The nanobody covers a largely helical surface of a DUF2383 domain-containing protein from an Acidobacteriota bacterium, where greasy and aromatic side chains lie beside charged ones.

Target sequence: MDPAPTRVRERTRRLLGALYREEFRSAAYRAYYRRAREEHLRKMLGTFLDAQARMIGLLQGHLQDLGVQRAGRGVLLRVIRVVGSWVGTLTSLRGRDAILHRIQSEEGRGADHYGDEIDWEGWSEAEKQTLEGHACDQLYQKRWAGRIEDHLKSD

Starting nanobody: QVQLQESGGGLVQAGGSLRLSCAASGRTISGFFMGWYRQAPGKERELVATINPDGSTMYADSVRGRFTIARDNAKNTVYLQMNSLNPEDTAVYYCNALRYDFDPYELLHYWGQGTQVTVSS

Here is the predicted structure of the unmutated complex.
């Protein structure tokens, strides 16, 4: 198998997977934000949504560099946004604790995933830096959500 | 891997009914968000109906009250019952399966090849 075209195809596949996952998360977190009332929770969610938008933009840029035009468009992404929003809405109806538990789990598993992804040797340096930064962001976001949860539960 | 095969499309007169089926193979669909989407000529593919793993449903406004989505996990199949059809329902109908997992961390997605529904006046 020719390694150069194979690496480009694999980079493209992995970057698309990341884009789809981030779009799903962003749709779910927007649903959390619409229902959140507590000011610390709203500030946290707003910050996370901004970080997700930046990551989505970086992923779209990398995909464009690999020849994937209009990576932020398409019917599949519309499906993902609809389902993500629906999942987020259902979680929000279960209450604030459900939102915070889901966020901590998602941020932790995402950080582990992207931490493992950067070990793959086929990335460009720019792509690796994007994934590393995101893994770090997710660890920070997990810790922030944990601090909000602890604060809201303490007497 | 999941493969989705739609069936049940065809030509029907306005006011009529059709039942679409989406048979899945490769994996059970019990953990998937299943959905029907449609694309009319010259238009973007749009949501028709979705059903989550716990049976909760959501419908596009244009089909609410006329269409019903259902899943039969034992047959690994999803259905779309379409009643009171009108010419604006003419489209290729696609089945979609989507599952967002946190362990392992992945998003799985699959599309069928589509089935044509044509509603004549």
């Amino acid at each position: 198998m020719d390694p150069a075209p194979t690496r480009v195809r694999e980079r493209t596949r992995r970057l698309l997977g990341a884009l789809y996952r981030e779009e799903f998360r962003s749709a779910a977190y927007r649903a959390y934000y619409r229902r959140a009332r507590e000011e610390h929770l709203r500030k946290m969610l707003g910050t996370f949504l901004d970080a997700q938008a930046r990551m989505i933009g970086l992923l779209q840029g990398h995909l464009q560099d690999l020849g994937v035009q209009r990576a932020g468009r398409g019917v599949l992404l519309r499906v993902i946004r609809v389902v993500g929003s629906w999942v987020g809405t259902l979680t929000s109806l279960r209450g604030r604790d459900a939102i915070l538990h889901r966020i901590q789990s998602e941020e932790g598993r995402g950080a582990d995933h992207y931490g493992d992804e950067i070990d793959w040797e086929g990335w460009s340096e720019a792509e690796k830096q994007t994934l590393e930064g995101h893994a770090c962001d997710q660890l920070y976001q997990k810790r922030w959500a944990g601090r909000i949860e602890d604060h809201l539960k303490s007497d | 891997q999941v493969q989705l095969q739609e069936s049940g499309g065809g030509l029907v007169q306005a006011g009529g009914s059709l039942r679409l089926s989406c048979a899945a193979s490769g994996r059970t669909i019990s953990g998937f968000f299943m959905g029907w989407y449609r694309q009319a000529p010259g238009k973007e593919r749009e949501l028709v109906a979705t059903i989550n793993p716990d049976g909760s449903t959501m419908y596009a406004d244009s089909v609410r009250g006329r269409f019903t989505i259902a899943r039969d996990n034992a047959k690994n199949t999803v259905y779309l019952q379409m009643n009171s059809l009108n010419p604006e329902d003419t489209a290729v109908y696609y089945c979609n399966a989507l599952r967002y997992d946190f362990d392992p961390y992945e998003l799985l997605h699959y599309w069928g090849q589509g089935t044509q529904v044509t509603v004549s006046s």

Numbering runs sequentially along each chain, without an antibody scheme. All structures and binding outcomes here are computer predictions, and none has been measured. Substitutions are always in the nanobody, and each candidate is compared with the parent sequence, the best design so far.

## Candidate 1: Y105L+H109W

Y105L+H109W is expected to reduce affinity. In the parent's CDR3, Y105 rests against target R21, R109, G110 and H113, and H109 against target Y20 and L76. The candidate cannot be placed reliably, so its new contacts are unknown.

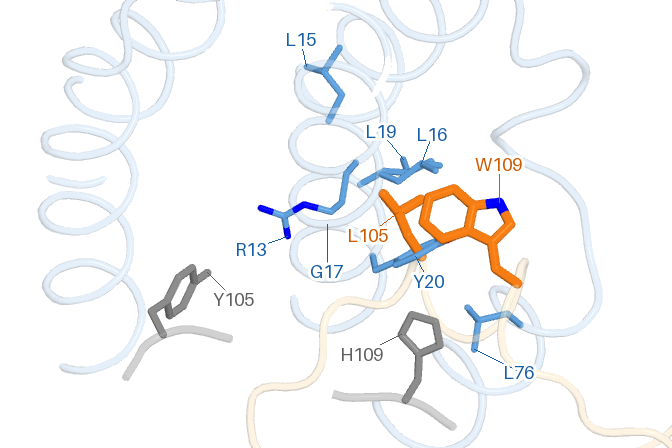
Y105L+H109W overlaid on the parent pose near target Y20 and L76, with old side chains gray, new ones orange and target residues blue. Here and below, any dashes link polar atoms that lie close in one sampled model; only those that persist from model to model count as bonds in the text.

## Candidate 2: Y105L

With Y105L alone, predicted binding is much weaker. No dependable pose emerges, but leucine lacks the broad ring and hydroxyl that plausibly suit the target's R21, R109 and H113.

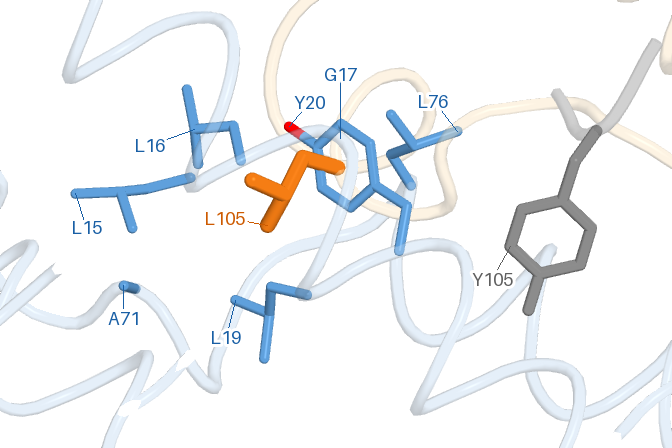
Y105L overlaid on the parent pose, with target L16, Y20 and L76.

## Candidate 3: H109K

H109K sends computed binding sharply down. Its pose is uncertain; a flexible, charged lysine may be a poor replacement for a ring lying against target Y20 and L76.

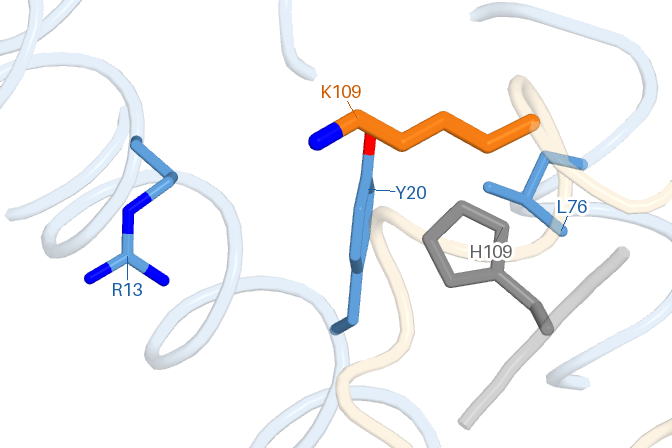
H109K overlaid on the parent pose, with target R13, Y20 and L76.

## Candidate 4: T50D

T50D, in CDR2, is expected to hurt greatly. The threonine has no stable target contact and the candidate has no reliable pose, so contacts do not explain the loss.

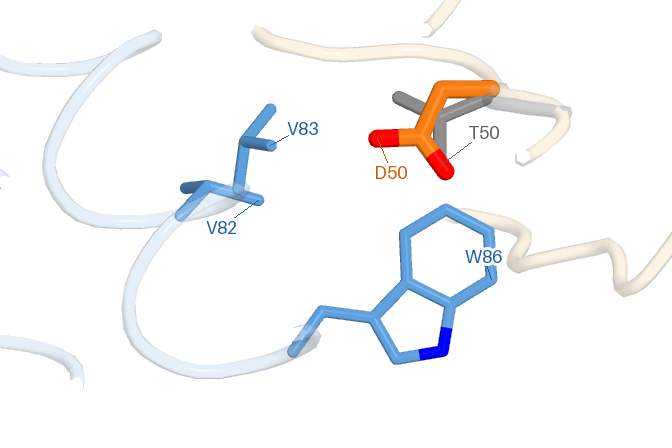
T50D overlaid on the parent pose, with target V82, V83 and W86.

## Candidate 5: F33Y+L107I

Predicted binding is far weaker for F33Y+L107I. In the parent, CDR1's F33 meets target V83, W86 and V87, while CDR3's L107 meets target Y20, F24 and I80. An added hydroxyl or a shifted branch could disturb this hydrophobic packing, but the uncertain model distinguishes neither.

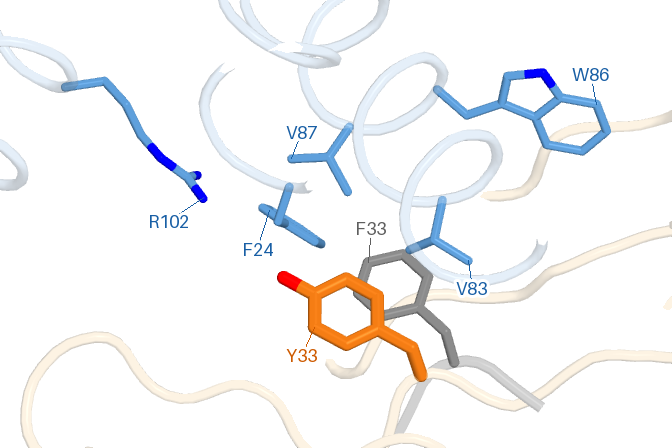
F33Y near target V83, W86 and V87.

## Candidate 6: L98H+F102V

L98H+F102V, both in CDR3, lowers computed binding steeply. L98 normally touches target V83, and F102 lies along target R102, E106 and R109. The pair adds polarity at one site and removes a ring at the other; either could matter, and no trustworthy pose results.

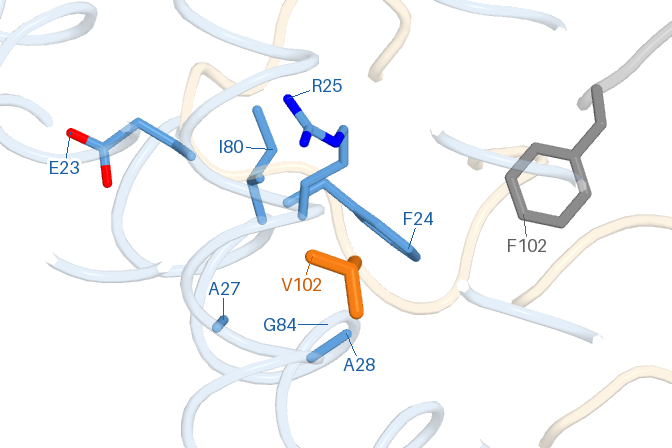
F102V overlaid on the parent pose, with target F24, A27 and I80.

## Candidate 7: F33R+T57E

F33R+T57E is expected to reduce affinity severely. Arginine brings charge to the position facing target V83, W86 and V87, whereas T57 in CDR2 only grazes target W86. That makes F33R the likelier cause, though it is not isolated and the pose is unresolved.

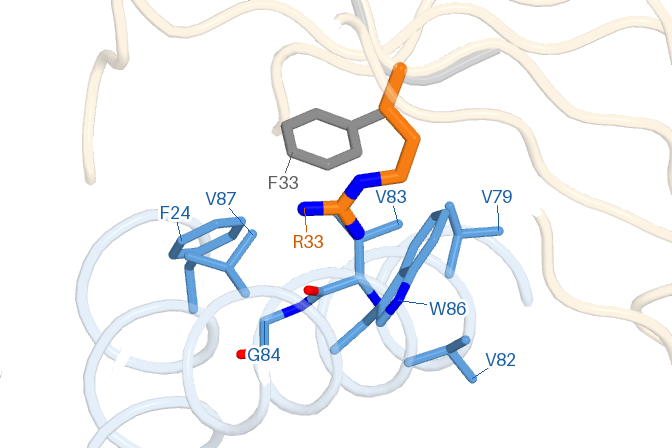
F33R overlaid on the parent pose, with target V83, W86 and V87.

## Candidate 8: F102Y+H109W

For F102Y+H109W, computed binding falls a long way. Both positions stay aromatic, one formerly against target R102, E106 and R109, the other against target Y20 and L76. With the new placement in doubt, the cause remains open.

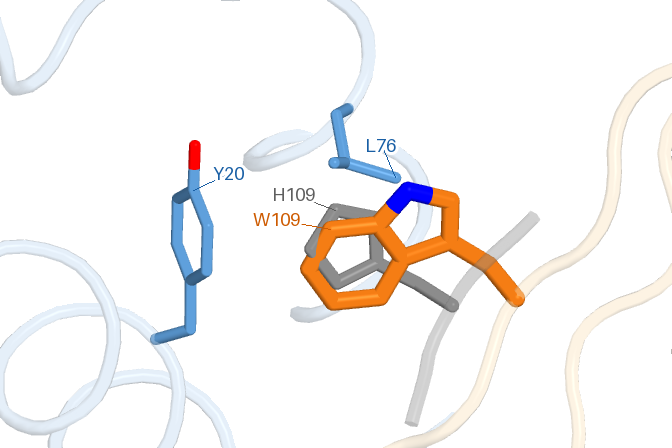
H109W beside target Y20 and L76.

## Candidate 9: Y100R

Y100R makes predicted binding much weaker. This CDR3 tyrosine packs against target R21 and F24. Arginine gives no convincing pose, perhaps because it forfeits ring packing and brings like charges together.

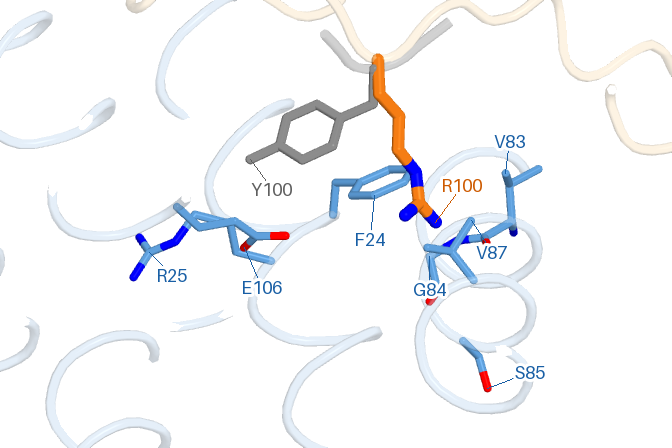
Y100R overlaid on the parent pose, with target F24, V87 and E106.

## Candidate 10: N52P+F102Y

N52P+F102Y is expected to hurt. N52 in CDR2 only brushes target W86 and L90, but proline could constrain the loop, while tyrosine adds a hydroxyl to the ring facing target R102, E106 and R109. The unreliable pose cannot separate these effects.

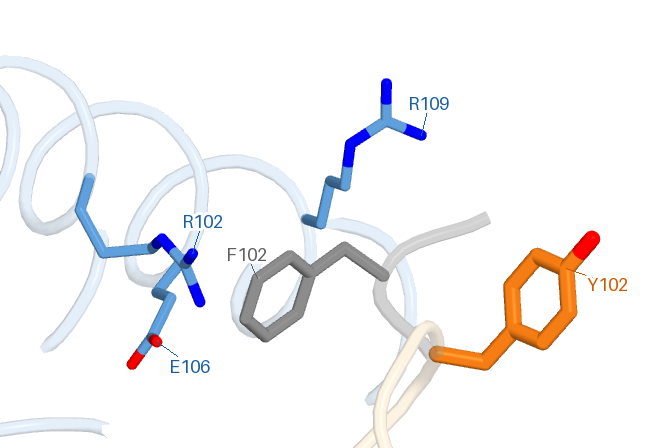
F102Y overlaid on the parent pose, with target R102, E106 and R109.

## Candidate 11: F102Y+Y105L

Computed binding drops heavily with F102Y+Y105L. Both parent rings touch target R109, and the candidate has no settled placement. Y105L alone already produces a large loss, so this says little about F102Y. The starting sequence is still the parent.

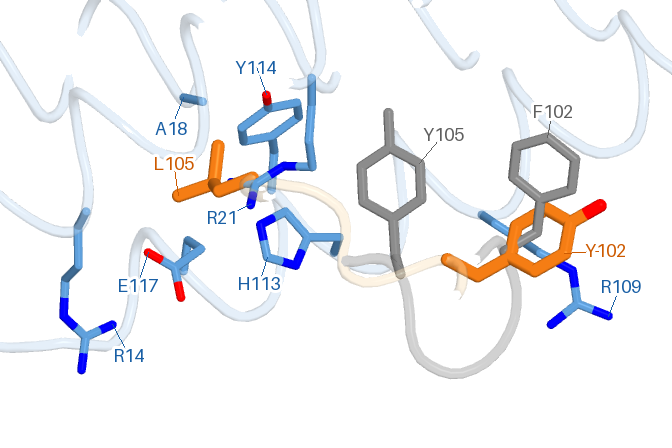
F102Y+Y105L overlaid on the parent pose, with target R21, R109 and H113.

## Candidate 12: F102W+P104S

F102W+P104S is expected to enhance affinity greatly, and it becomes the parent sequence. W102 keeps the packing on target R102 and E106 but leaves R109. Neither proline nor serine at CDR3 position 104 holds a steady target contact.

Elsewhere, nanobody Y37, L47 and P53 gain contacts with target V75, V79 and W86, respectively. Nanobody E44 loses its salt bridge to target R78, M58 leaves target W86, and W111 leaves target V75. The larger ring may pack better, or removing proline may let the loop settle differently; the credit belongs to the pair.

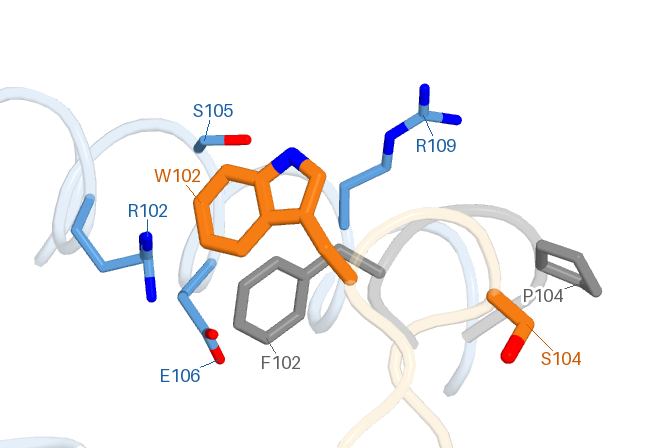
F102W+P104S near target R102, S105, E106 and R109.

## Candidate 13: N52L

With N52L, predicted binding is far weaker. Asparagine packs on target W86 in the current parent, and so does leucine. The contacts therefore leave the loss unexplained, though asparagine may help maintain the shape of CDR2.

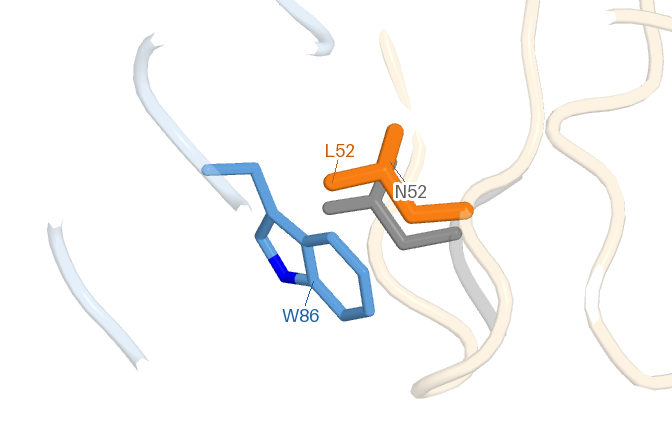
N52L beside target W86.

## Candidate 14: H109W

H109W raises computed binding and is carried forward into the parent sequence. Tryptophan retains histidine's contacts with target Y20 and L76 and also reaches G17. Glycine has no side chain, which plausibly leaves room for a broad ring against the helix.

The pose shifts as well. Nanobody Y100 gains packing on target V87 and a hydrogen bond to target R102, and W102 reaches target L90. Nanobody Y37 and L47 release target V79, and N52 leaves target W86. H109W also appeared in unfavorable pairs on the starting sequence, a reminder that a pair's result need not describe each member.

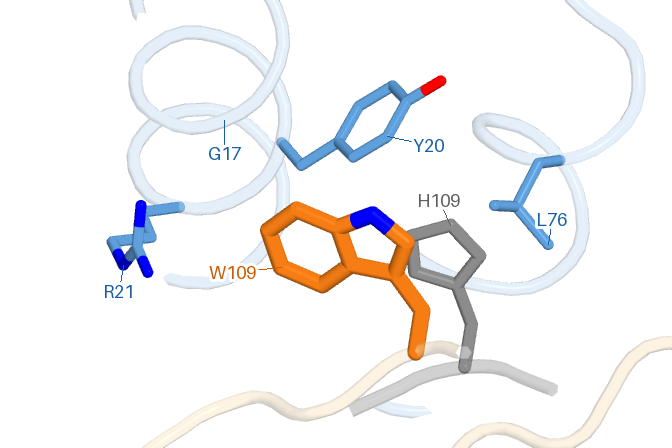
H109W among target G17, Y20, R21 and L76.

## Candidate 15: N52D+M58L

N52D+M58L is expected to reduce affinity sharply. Neither CDR2 position has a steady target contact in this parent. D52 gains none, while L58 packs on target R78, so the contacts offer no explanation for the decline.

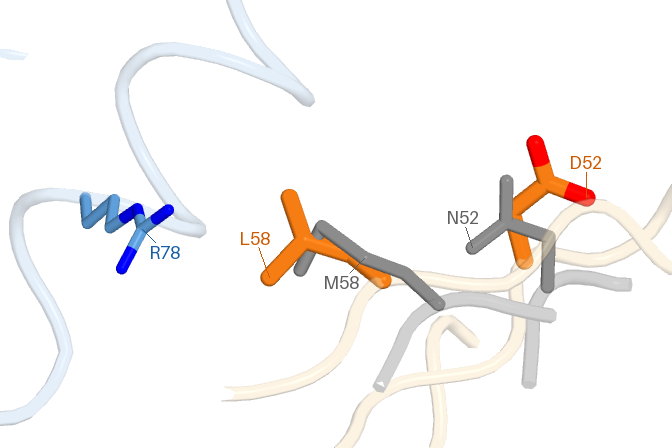
N52D+M58L with target R78.

## Candidate 16: G31T

G31T leaves predicted binding about the same. Neither residue at this CDR1 position engages the target consistently, which fits a site with room for a small side chain. The parent is retained.

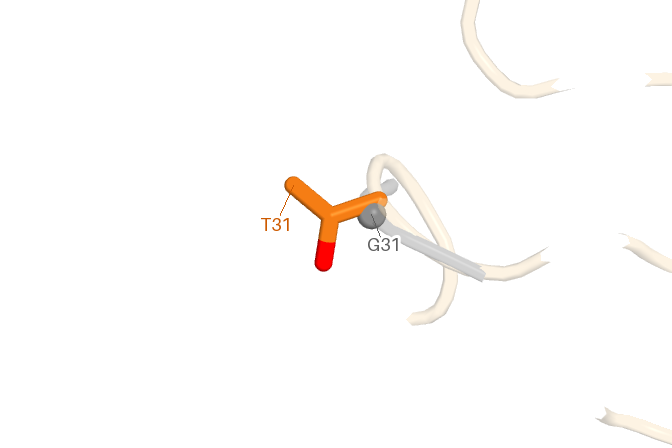
G31T, with no target residue close enough to be drawn.

## Candidate 17: M58L+Y105L

Computed binding is essentially unchanged by M58L+Y105L, and the parent is kept. Nanobody Y105 now packs on target R102, S105 and E106 and hydrogen bonds to S105. Leucine loses that bond and packs on target S105 and R109. Meanwhile, L58 gains target R78 and nanobody Y37 gains target L76.

These gains may offset the losses, or the tyrosine may matter less in its new surroundings than at the start. Tolerance of M58L here also points to N52D as the likelier problem in candidate 15.

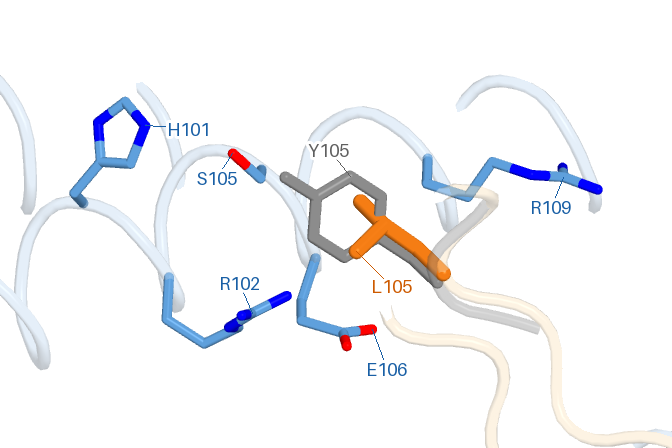
Y105L near target R102, S105, E106 and R109.

## What the target favors

The best design is candidate 14, carrying F102W+P104S+H109W. Its predicted binding is much stronger than that of the starting nanobody, and its modelled interface is moderately confident.

Final nanobody: QVQLQESGGGLVQAGGSLRLSCAASGRTISGFFMGWYRQAPGKERELVATINPDGSTMYADSVRGRFTIARDNAKNTVYLQMNSLNPEDTAVYYCNALRYDWDSYELLWYWGQGTQVTVSS

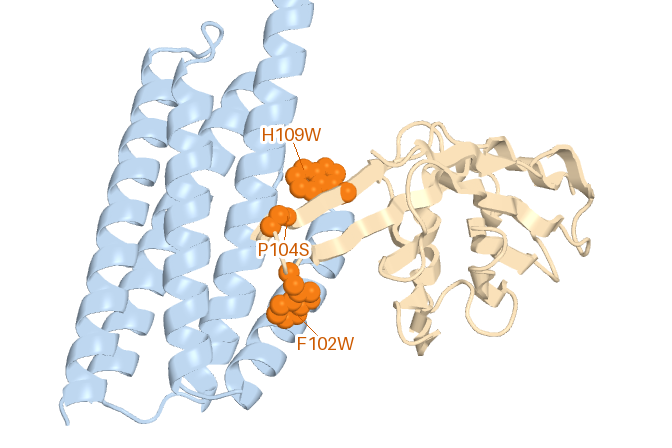
The final complex, with the target pale blue, the nanobody pale orange and side chains that differ from the start as orange spheres.

The predictions favor hydrophobic coverage of the target's helices, mostly by CDR3. Nanobody W109 lies over target G17, Y20 and L76, where a large ring outperforms histidine. L107 meets target Y20, F24 and I80, L98 meets target V79 and I80, and CDR1's F33 covers target V83 and W86. Framework Y37 and W111 extend this surface to target V75 and L76.

Where the target turns polar, the models favor aromatic side chains that can bridge both kinds of surface. Nanobody Y100 packs on target F24 and V87 while hydrogen bonding to target R102 and E106. W102, supported only together with S104, spans target V87, L90 and R102. Y105 hydrogen bonds to target S105, although leucine is tolerated there alongside M58L in the final background. Nanobody E44 and E106 form salt bridges with target R70 and R109, respectively, but neither was varied.

The predictions argue against positive charge at nanobody positions 100 and 109, and aspartate at 50. Less directly, they favor keeping F33, L98 and L107, whose replacements were tested only in pairs. They also favor leaving N52 alone: every candidate that changes it has weaker computed binding, even when it makes no steady contact with the target.